The target is the molybdopterin synthase subunit MoaD from Micromonosporaceae: MVTVLLSAGWAHRGQRRFVCPEGTVRDIIREFVATYPAYRRRLLDSAGEPLTYYNVYLDGVLVENADRARVWVGSDSTVAIVPPLAGG

The starting binder is a nanobody: EVQLVESGGGLVQPGGSLTLSCAASGFTVRDYGMAWYRQAPGKKRELVAGIGTDGRTLYDDSVKGRFTISRDNAKNSVYLQMNSLRAEDTAVYYCARPRTRREPGEYLVWGQGTLVTVSS

A model of the two together, with the target as the first chain:
Amino acid sequence: MVTVLLSAGWAHRGQRRFVCPEGTVRDIIREFVATYPAYRRRLLDSAGEPLTYYNVYLDGVLVENADRARVWVGSDSTVAIVPPLAGG
Amino acid sequence: EVQLVESGGGLVQPGGSLTLSCAASGFTVRDYGMAWYRQAPGKKRELVAGIGTDGRTLYDDSVKGRFTISRDNAKNSVYLQMNSLRAEDTAVYYCARPRTRREPGEYLVWGQGTLVTVSS
Repeated sequence: MVTVLLSAGWAHRGQRRFVCPEGTVRDIIREFVATYPAYRRRLLDSAGEPLTYYNVYLDGVLVENADRARVWVGSDSTVAIVPPLAGG
Repeated sequence: EVQLVESGGGLVQPGGSLTLSCAASGFTVRDYGMAWYRQAPGKKRELVAGIGTDGRTLYDDSVKGRFTISRDNAKNSVYLQMNSLRAEDTAVYYCARPRTRREPGEYLVWGQGTLVTVSS
């Protein structure tokens, strides 16, 4: 299972850590939204593709937008979803 | 230390079949998600299939229904069964495993690749 980590400002009821099945970064984000639909508009466009305004880090390493569908994430890894700093 | 060695590539006619093998050493394939990628000349390396530690599989739409990924924990190996091969399947095929936090480099550990050529 993969850990999805949200920033504190995006936490619902204080929950920041979530468990999702293994897959590409893209699939993990889509599965996360399927499990937690409250995050749909924040994370996916109308076609169900991850939005590009937030950053994604795999175990602390930035995953470029173009790589999200190509990077297979194994168990015990953390996918961190980080909003842009602007908007504070 | 960690190595992935692909084999089973070759020349095959359209409609044919091949089985690729990926022998792993330095780690236990049961404990990791494993994936097959391919790279055609002049193109980016793309995901073909993945298999999670829980046995769930994922396939690129272009190969779904034709390719099957599997794992044999006793042989510490991963396989890609390729059926109904097409010219567009011509590529170097790579086995891959996610990097751990202790391993430097990009997101994945790669094998050296095995060439599959599908030609009429």

The site consists mostly of target loops. It includes the aromatic W72, a hydrophobic patch formed by L58, V61, V63 and V71, and the acidic E22, D27, E31, D59 and D76. Numbering runs sequentially along each chain, without an antibody scheme, and every substitution is in the binder.

All structures and binding outcomes here are computational estimates, and none has been measured. Each variant is built on the best design so far, called the reference, and compared with it.

## Variant 1: G50Y/D54R

In CDR2, G50 grazes target W72, and D54 lies near the similarly charged target E22. The G50Y/D54R variant shows reduced predicted binding and is set aside. No reliable binding mode emerges. Tyrosine may crowd W72, but its effect cannot be separated from the charge reversal.

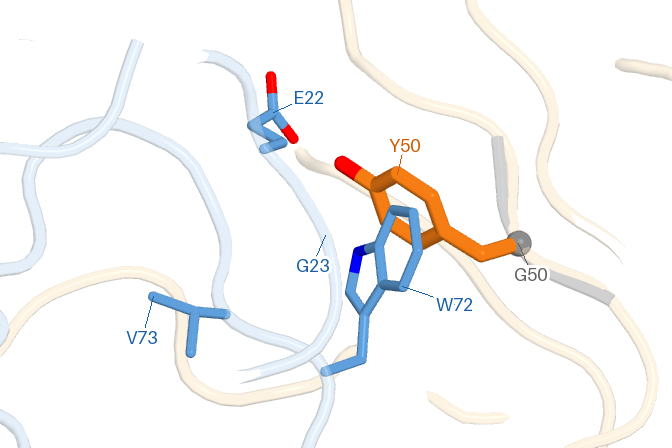
G50Y overlaid on the reference pose near target E22 and W72, with the old side chain gray, the new one orange and target residues blue. Throughout, dashed lines are the polar contacts of just the one model drawn; a bond that most other predictions lack is treated as absent in the text.

## Variant 2: Y107F

Y107 in CDR3 hydrogen-bonds to the backbone of target L62 and rests against target V63 and V71. Against the reference, Y107F is predicted to bind better, and it becomes the new reference. The hydrogen bond disappears, but the ring now also reaches target L58 and V61. Losing the hydroxyl probably lets it settle more fully into this hydrophobic patch.

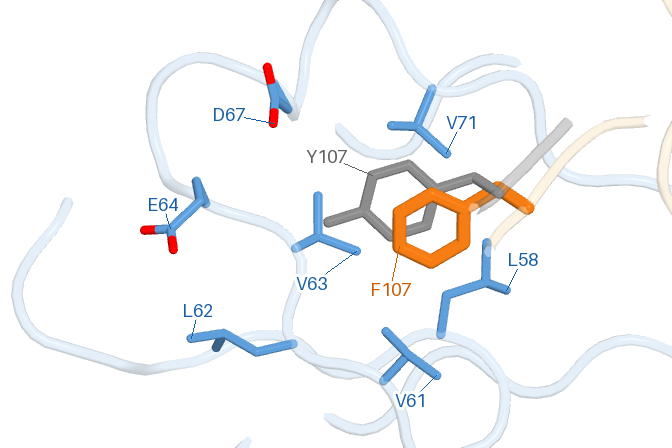
Y107F beside target L58, V61, L62, V63 and V71.

## Variant 3: F107M

F107 covers target L58, V61, V63 and V71. The model suggests that F107M greatly hinders recognition, so phenylalanine stays. The binder cannot be placed with confidence. Methionine is hydrophobic too, but its flexible chain is probably a poor replacement for a broad, rigid ring.

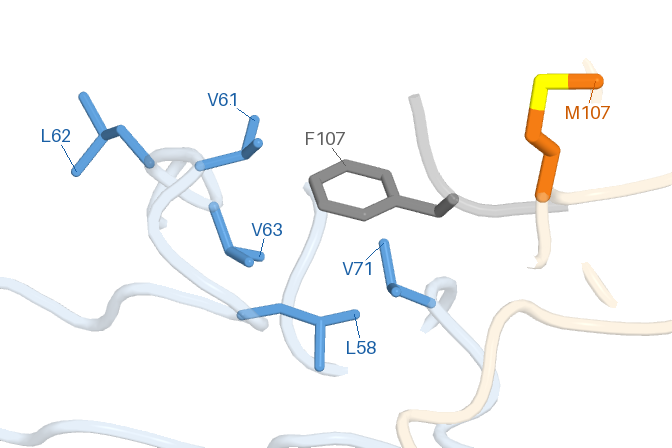
F107M overlaid on the reference pose near target V61, V63 and V71.

## Variant 4: F107I

Isoleucine now replaces the ring on the same patch. With F107I, predicted binding deteriorates sharply versus the reference, and no dependable pose is found. A shorter, branched side chain may be unable to span the patch.

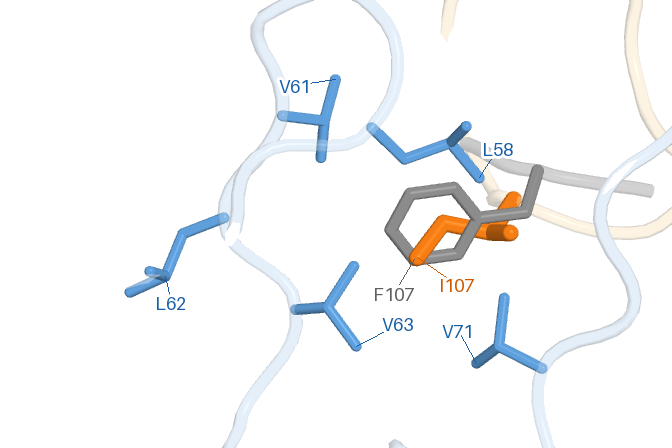
F107I beside target L58, V61, V63 and V71.

## Variant 5: P98I/E106M

In CDR3, P98 lies against target W72 and G74, while E106 has no persistent target contact. The modelled interface after P98I/E106M is plausibly far less stable, and its geometry is uncertain. Proline may hold the loop in shape, though either substitution could be responsible.

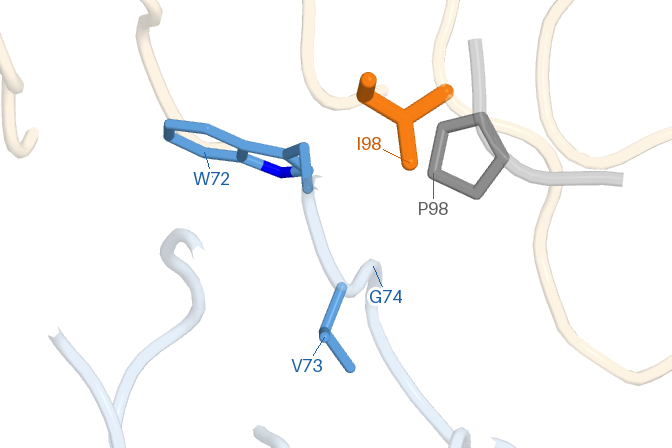
P98I beside target W72, V73 and G74.

## Variant 6: G33E

G33 in CDR1 makes glancing contact with target E22 and W72. When G33E is modelled, the complex is strongly destabilized and has no well-defined arrangement. Glutamate probably adds bulk where there is little room, and it may also repel E22.

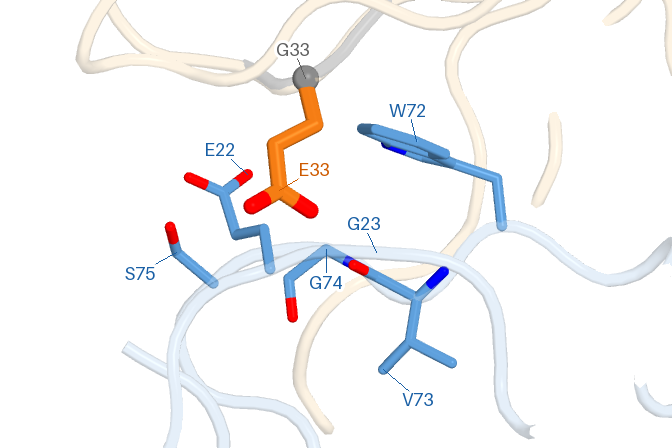
G33E overlaid on the reference pose near target E22, W72 and G74.

## Variant 7: G33Y

The same glycine, beside target E22 and W72, becomes an uncharged aromatic residue. The G33Y variant shows greatly reduced predicted binding, again without a trustworthy pose. Charge cannot explain both results, so limited space or a need for glycine's backbone freedom is the likelier cause.

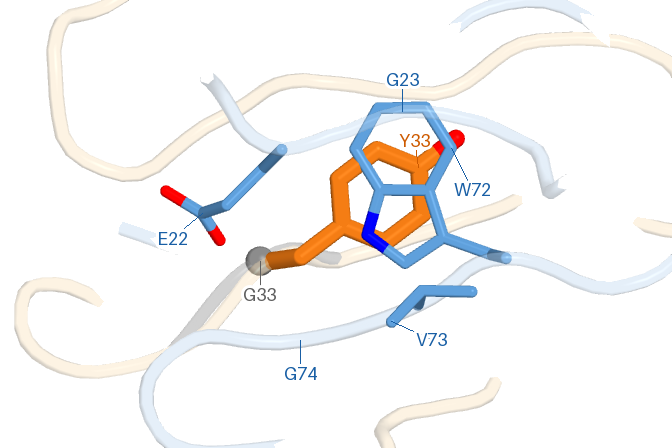
G33Y overlaid on the reference pose near target E22, W72 and G74.

## Variant 8: P98E

P98, which contacts target W72 and G74, now changes alone. Compared with the reference, P98E is predicted to be far worse, and its contacts cannot be assigned. Proline itself appears to matter, perhaps because it restrains CDR3 and offers the target a compact nonpolar surface.

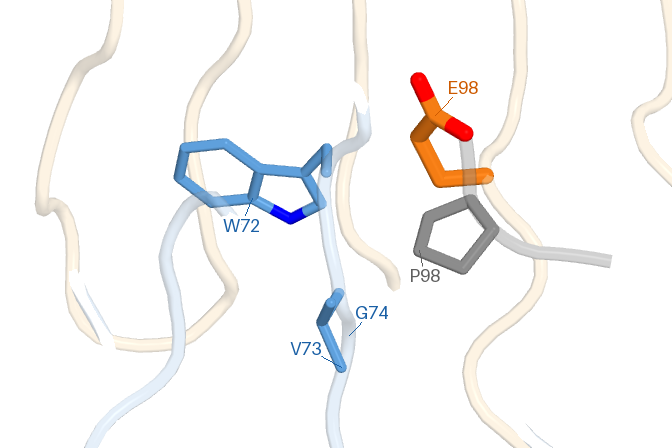
P98E beside target W72, V73 and G74.

## Variant 9: L58K/L108E

Binder L58 in CDR2 rests on target D27 and W72, and L108 in CDR3 brushes W72. The model suggests that L58K/L108E hinders recognition, so the pair is dropped.

K58 keeps leucine's contacts and forms a salt bridge with target E31, while E108 makes no lasting contact. Binder T100 gains a hydrogen bond to the target S75 backbone, and binder R102 a salt bridge with target D76. However, binder Y37 loses its hydrogen bond to the W72 backbone, P98 leaves target G74, and F107 leaves target L58. The added polar contacts apparently do not repay the disturbed fit.

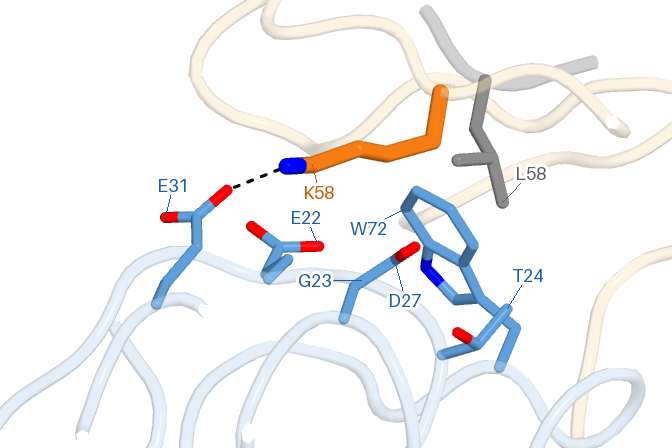
L58K beside target D27, E31 and W72.

## Variant 10: I51V/R101K

I51 in CDR2 only skims target W72, and R101 in CDR3 forms a salt bridge with target D59. With I51V/R101K, predicted binding improves, and both substitutions enter the reference. V51 remains in marginal contact with W72, while K101 lies against D59 without the salt bridge. These contacts do not explain the gain, and neither substitution can be credited alone.

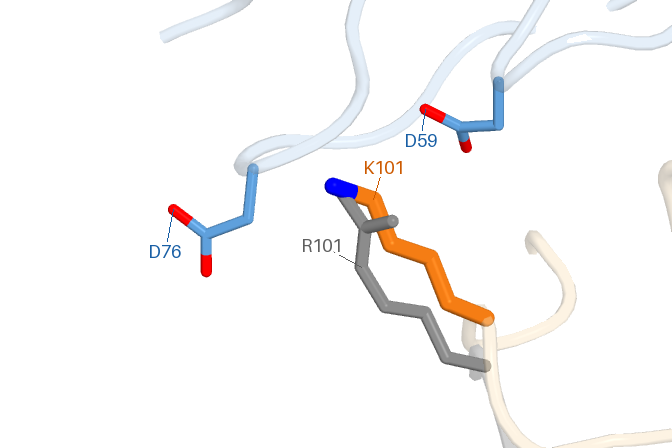
R101K beside target D59 and D76.

## Variant 11: L58K

Binder L58, against target D27 and W72, now changes by itself. The modelled interface after L58K is plausibly about as stable as before, and the reference keeps leucine. Lysine touches the same residues, its hydrocarbon stem probably standing in for leucine. This casts suspicion on L108E in variant 9, although the reference there differs.

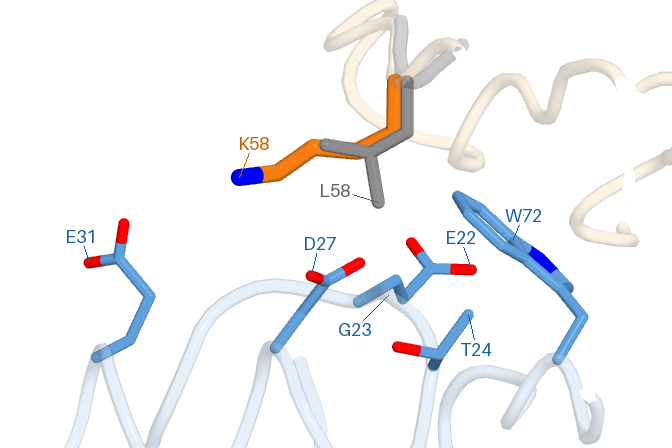
L58K beside target T24, D27, E31 and W72.

## Variant 12: G33F/K101N

G33 sits at the edge of target E22 and W72, and K101 contacts target D59. When G33F/K101N is modelled, the complex is greatly destabilized, with no reliable placement. This fits the earlier intolerance of larger residues at position 33, though the shorter asparagine may also contribute.

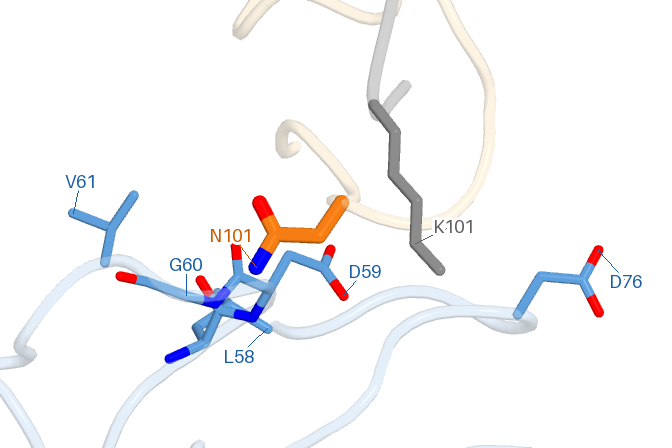
K101N overlaid on the reference pose near target D59 and D76.

## Variant 13: G50Y/T53P

G50 lightly contacts target W72. T53, also in CDR2, lies against target E22 and hydrogen-bonds to it through both backbone and side chain. The G50Y/T53P variant shows much weaker predicted binding and no settled pose. Proline lacks both a hydroxyl and a backbone NH, so it likely breaks these bonds. G50Y, shared with variant 1, may add crowding.

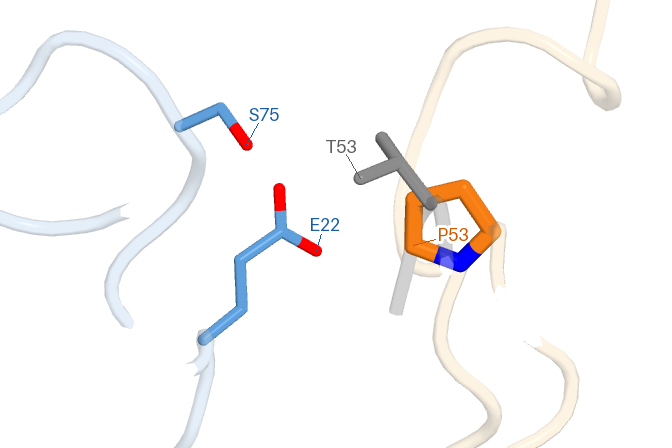
T53P beside target E22 and S75.

## Variant 14: G52T/F107V

G52 in CDR2 grazes target E22 and W72, while F107 spans the hydrophobic patch. Set against the reference, G52T/F107V comes out far worse in the prediction, leaving its contacts uncertain. Valine may be too small for the patch and threonine too large for position 52, but their effects are not separated.

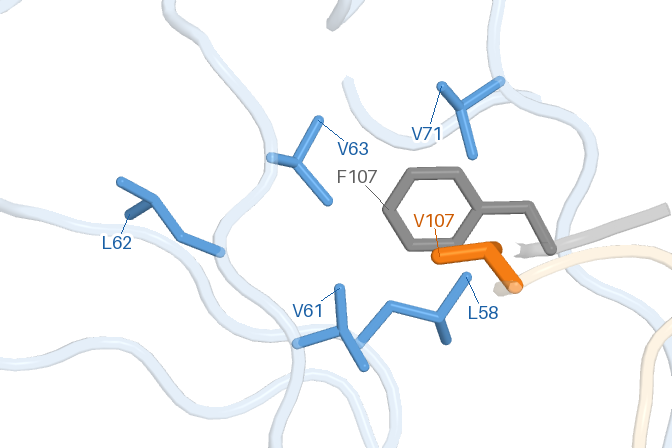
F107V beside target L58, V61, V63 and V71.

## Variant 15: L58K/F107L

Binder L58 contacts target D27 and W72, and F107 contacts target L58, V61, V63 and V71. The model suggests that L58K/F107L hinders recognition, so the reference stands.

L107 retains only V61 and V71. K58 keeps its neighbours and forms a salt bridge with D27, though near the positive target R26. Binder K101 gains a hydrogen bond to the target D76 backbone. Since L58K alone is about neutral, reduced coverage of the patch is the likely cost.

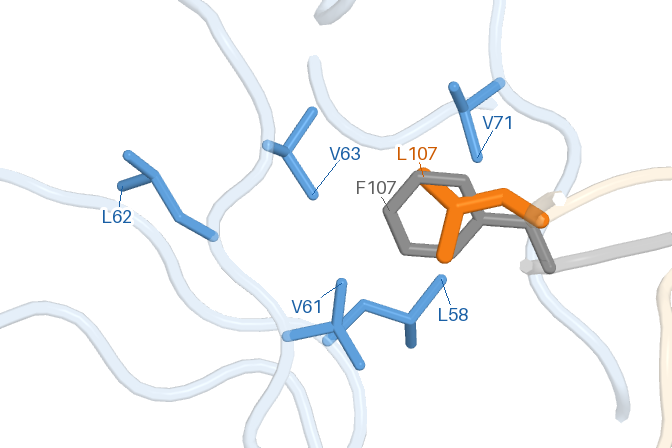
F107L beside target L58, V61, V63 and V71.

## Variant 16: A35I/L58K

A35 in CDR1 scarcely reaches target W72, while binder L58 rests on W72 and target D27. With A35I/L58K, predicted binding improves greatly, and this becomes the reference.

I35 now presses against W72. K58 contacts target T24, D27 and W72 and forms a salt bridge with D27, despite target R26 nearby. Binder Y37 loses its hydrogen bond to the W72 backbone, and P98 no longer rests on W72. Given the neutral result for L58K alone, isoleucine probably drives the gain by filling space beside the tryptophan, though it may depend on the lysine.

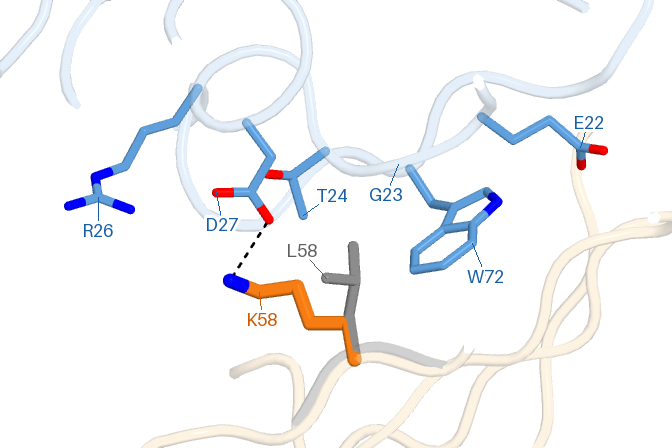
L58K beside target T24, R26, D27 and W72.

## Variant 17: G52K/K58Q

G52 brushes target E22 and W72, while K58 touches target T24 and W72 and pairs with target D27. The modelled interface after G52K/K58Q is plausibly far less stable, so neither substitution is kept.

K52 lies against E22 and W72, and Q58 makes only a hydrogen bond to D27. Binder P98 regains W72 and D54 no longer sits close to E22, but T53 loses its packing against E22, as does R56 against target P21. Added bulk may displace CDR2, compounding the loss of the K58 contacts.

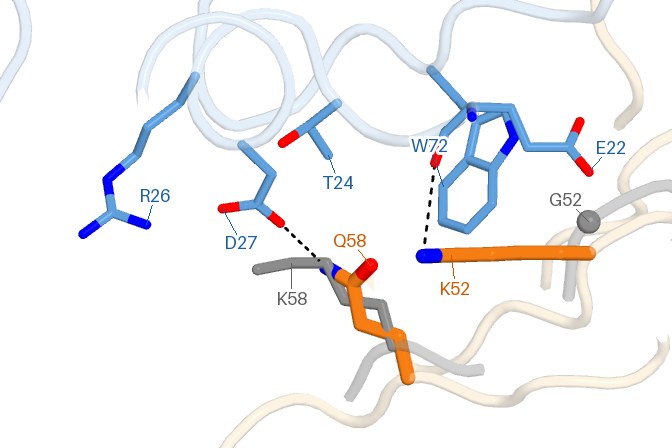
G52K/K58Q beside target E22, T24, R26, D27 and W72.

## What the target wants

The best design, A35I/I51V/L58K/R101K/Y107F, has a confidently modelled interface and is predicted to bind far better than the start: EVQLVESGGGLVQPGGSLTLSCAASGFTVRDYGMIWYRQAPGKKRELVAGVGTDGRTKYDDSVKGRFTISRDNAKNSVYLQMNSLRAEDTAVYYCARPRTKREPGEFLVWGQGTLVTVSS

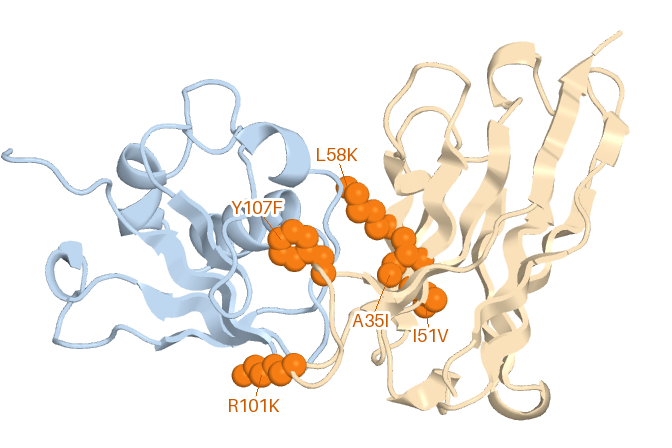
The final complex, with the target pale blue, the binder pale orange and side chains that differ from the start as orange spheres.

The predictions favor a close nonpolar fit in two places. Target L58, V61, V63 and V71 are best served by phenylalanine at binder position 107. Target W72 is well served by binder I35, together with framework L47 and the stem of K58.

Around these, binder T53 hydrogen-bonds to target E22, and Y37 and R45 to target R70. Basic binder residues meet the target's acidic ones: R56 with E31, K58 with D27, and K101 with D59.

The predictions also favor keeping G33 and P98 and, on the weaker evidence of paired substitutions, G50, G52 and T53. They argue against aliphatic replacements for F107, bulk at these glycines, and extra salt bridges gained at the expense of packing.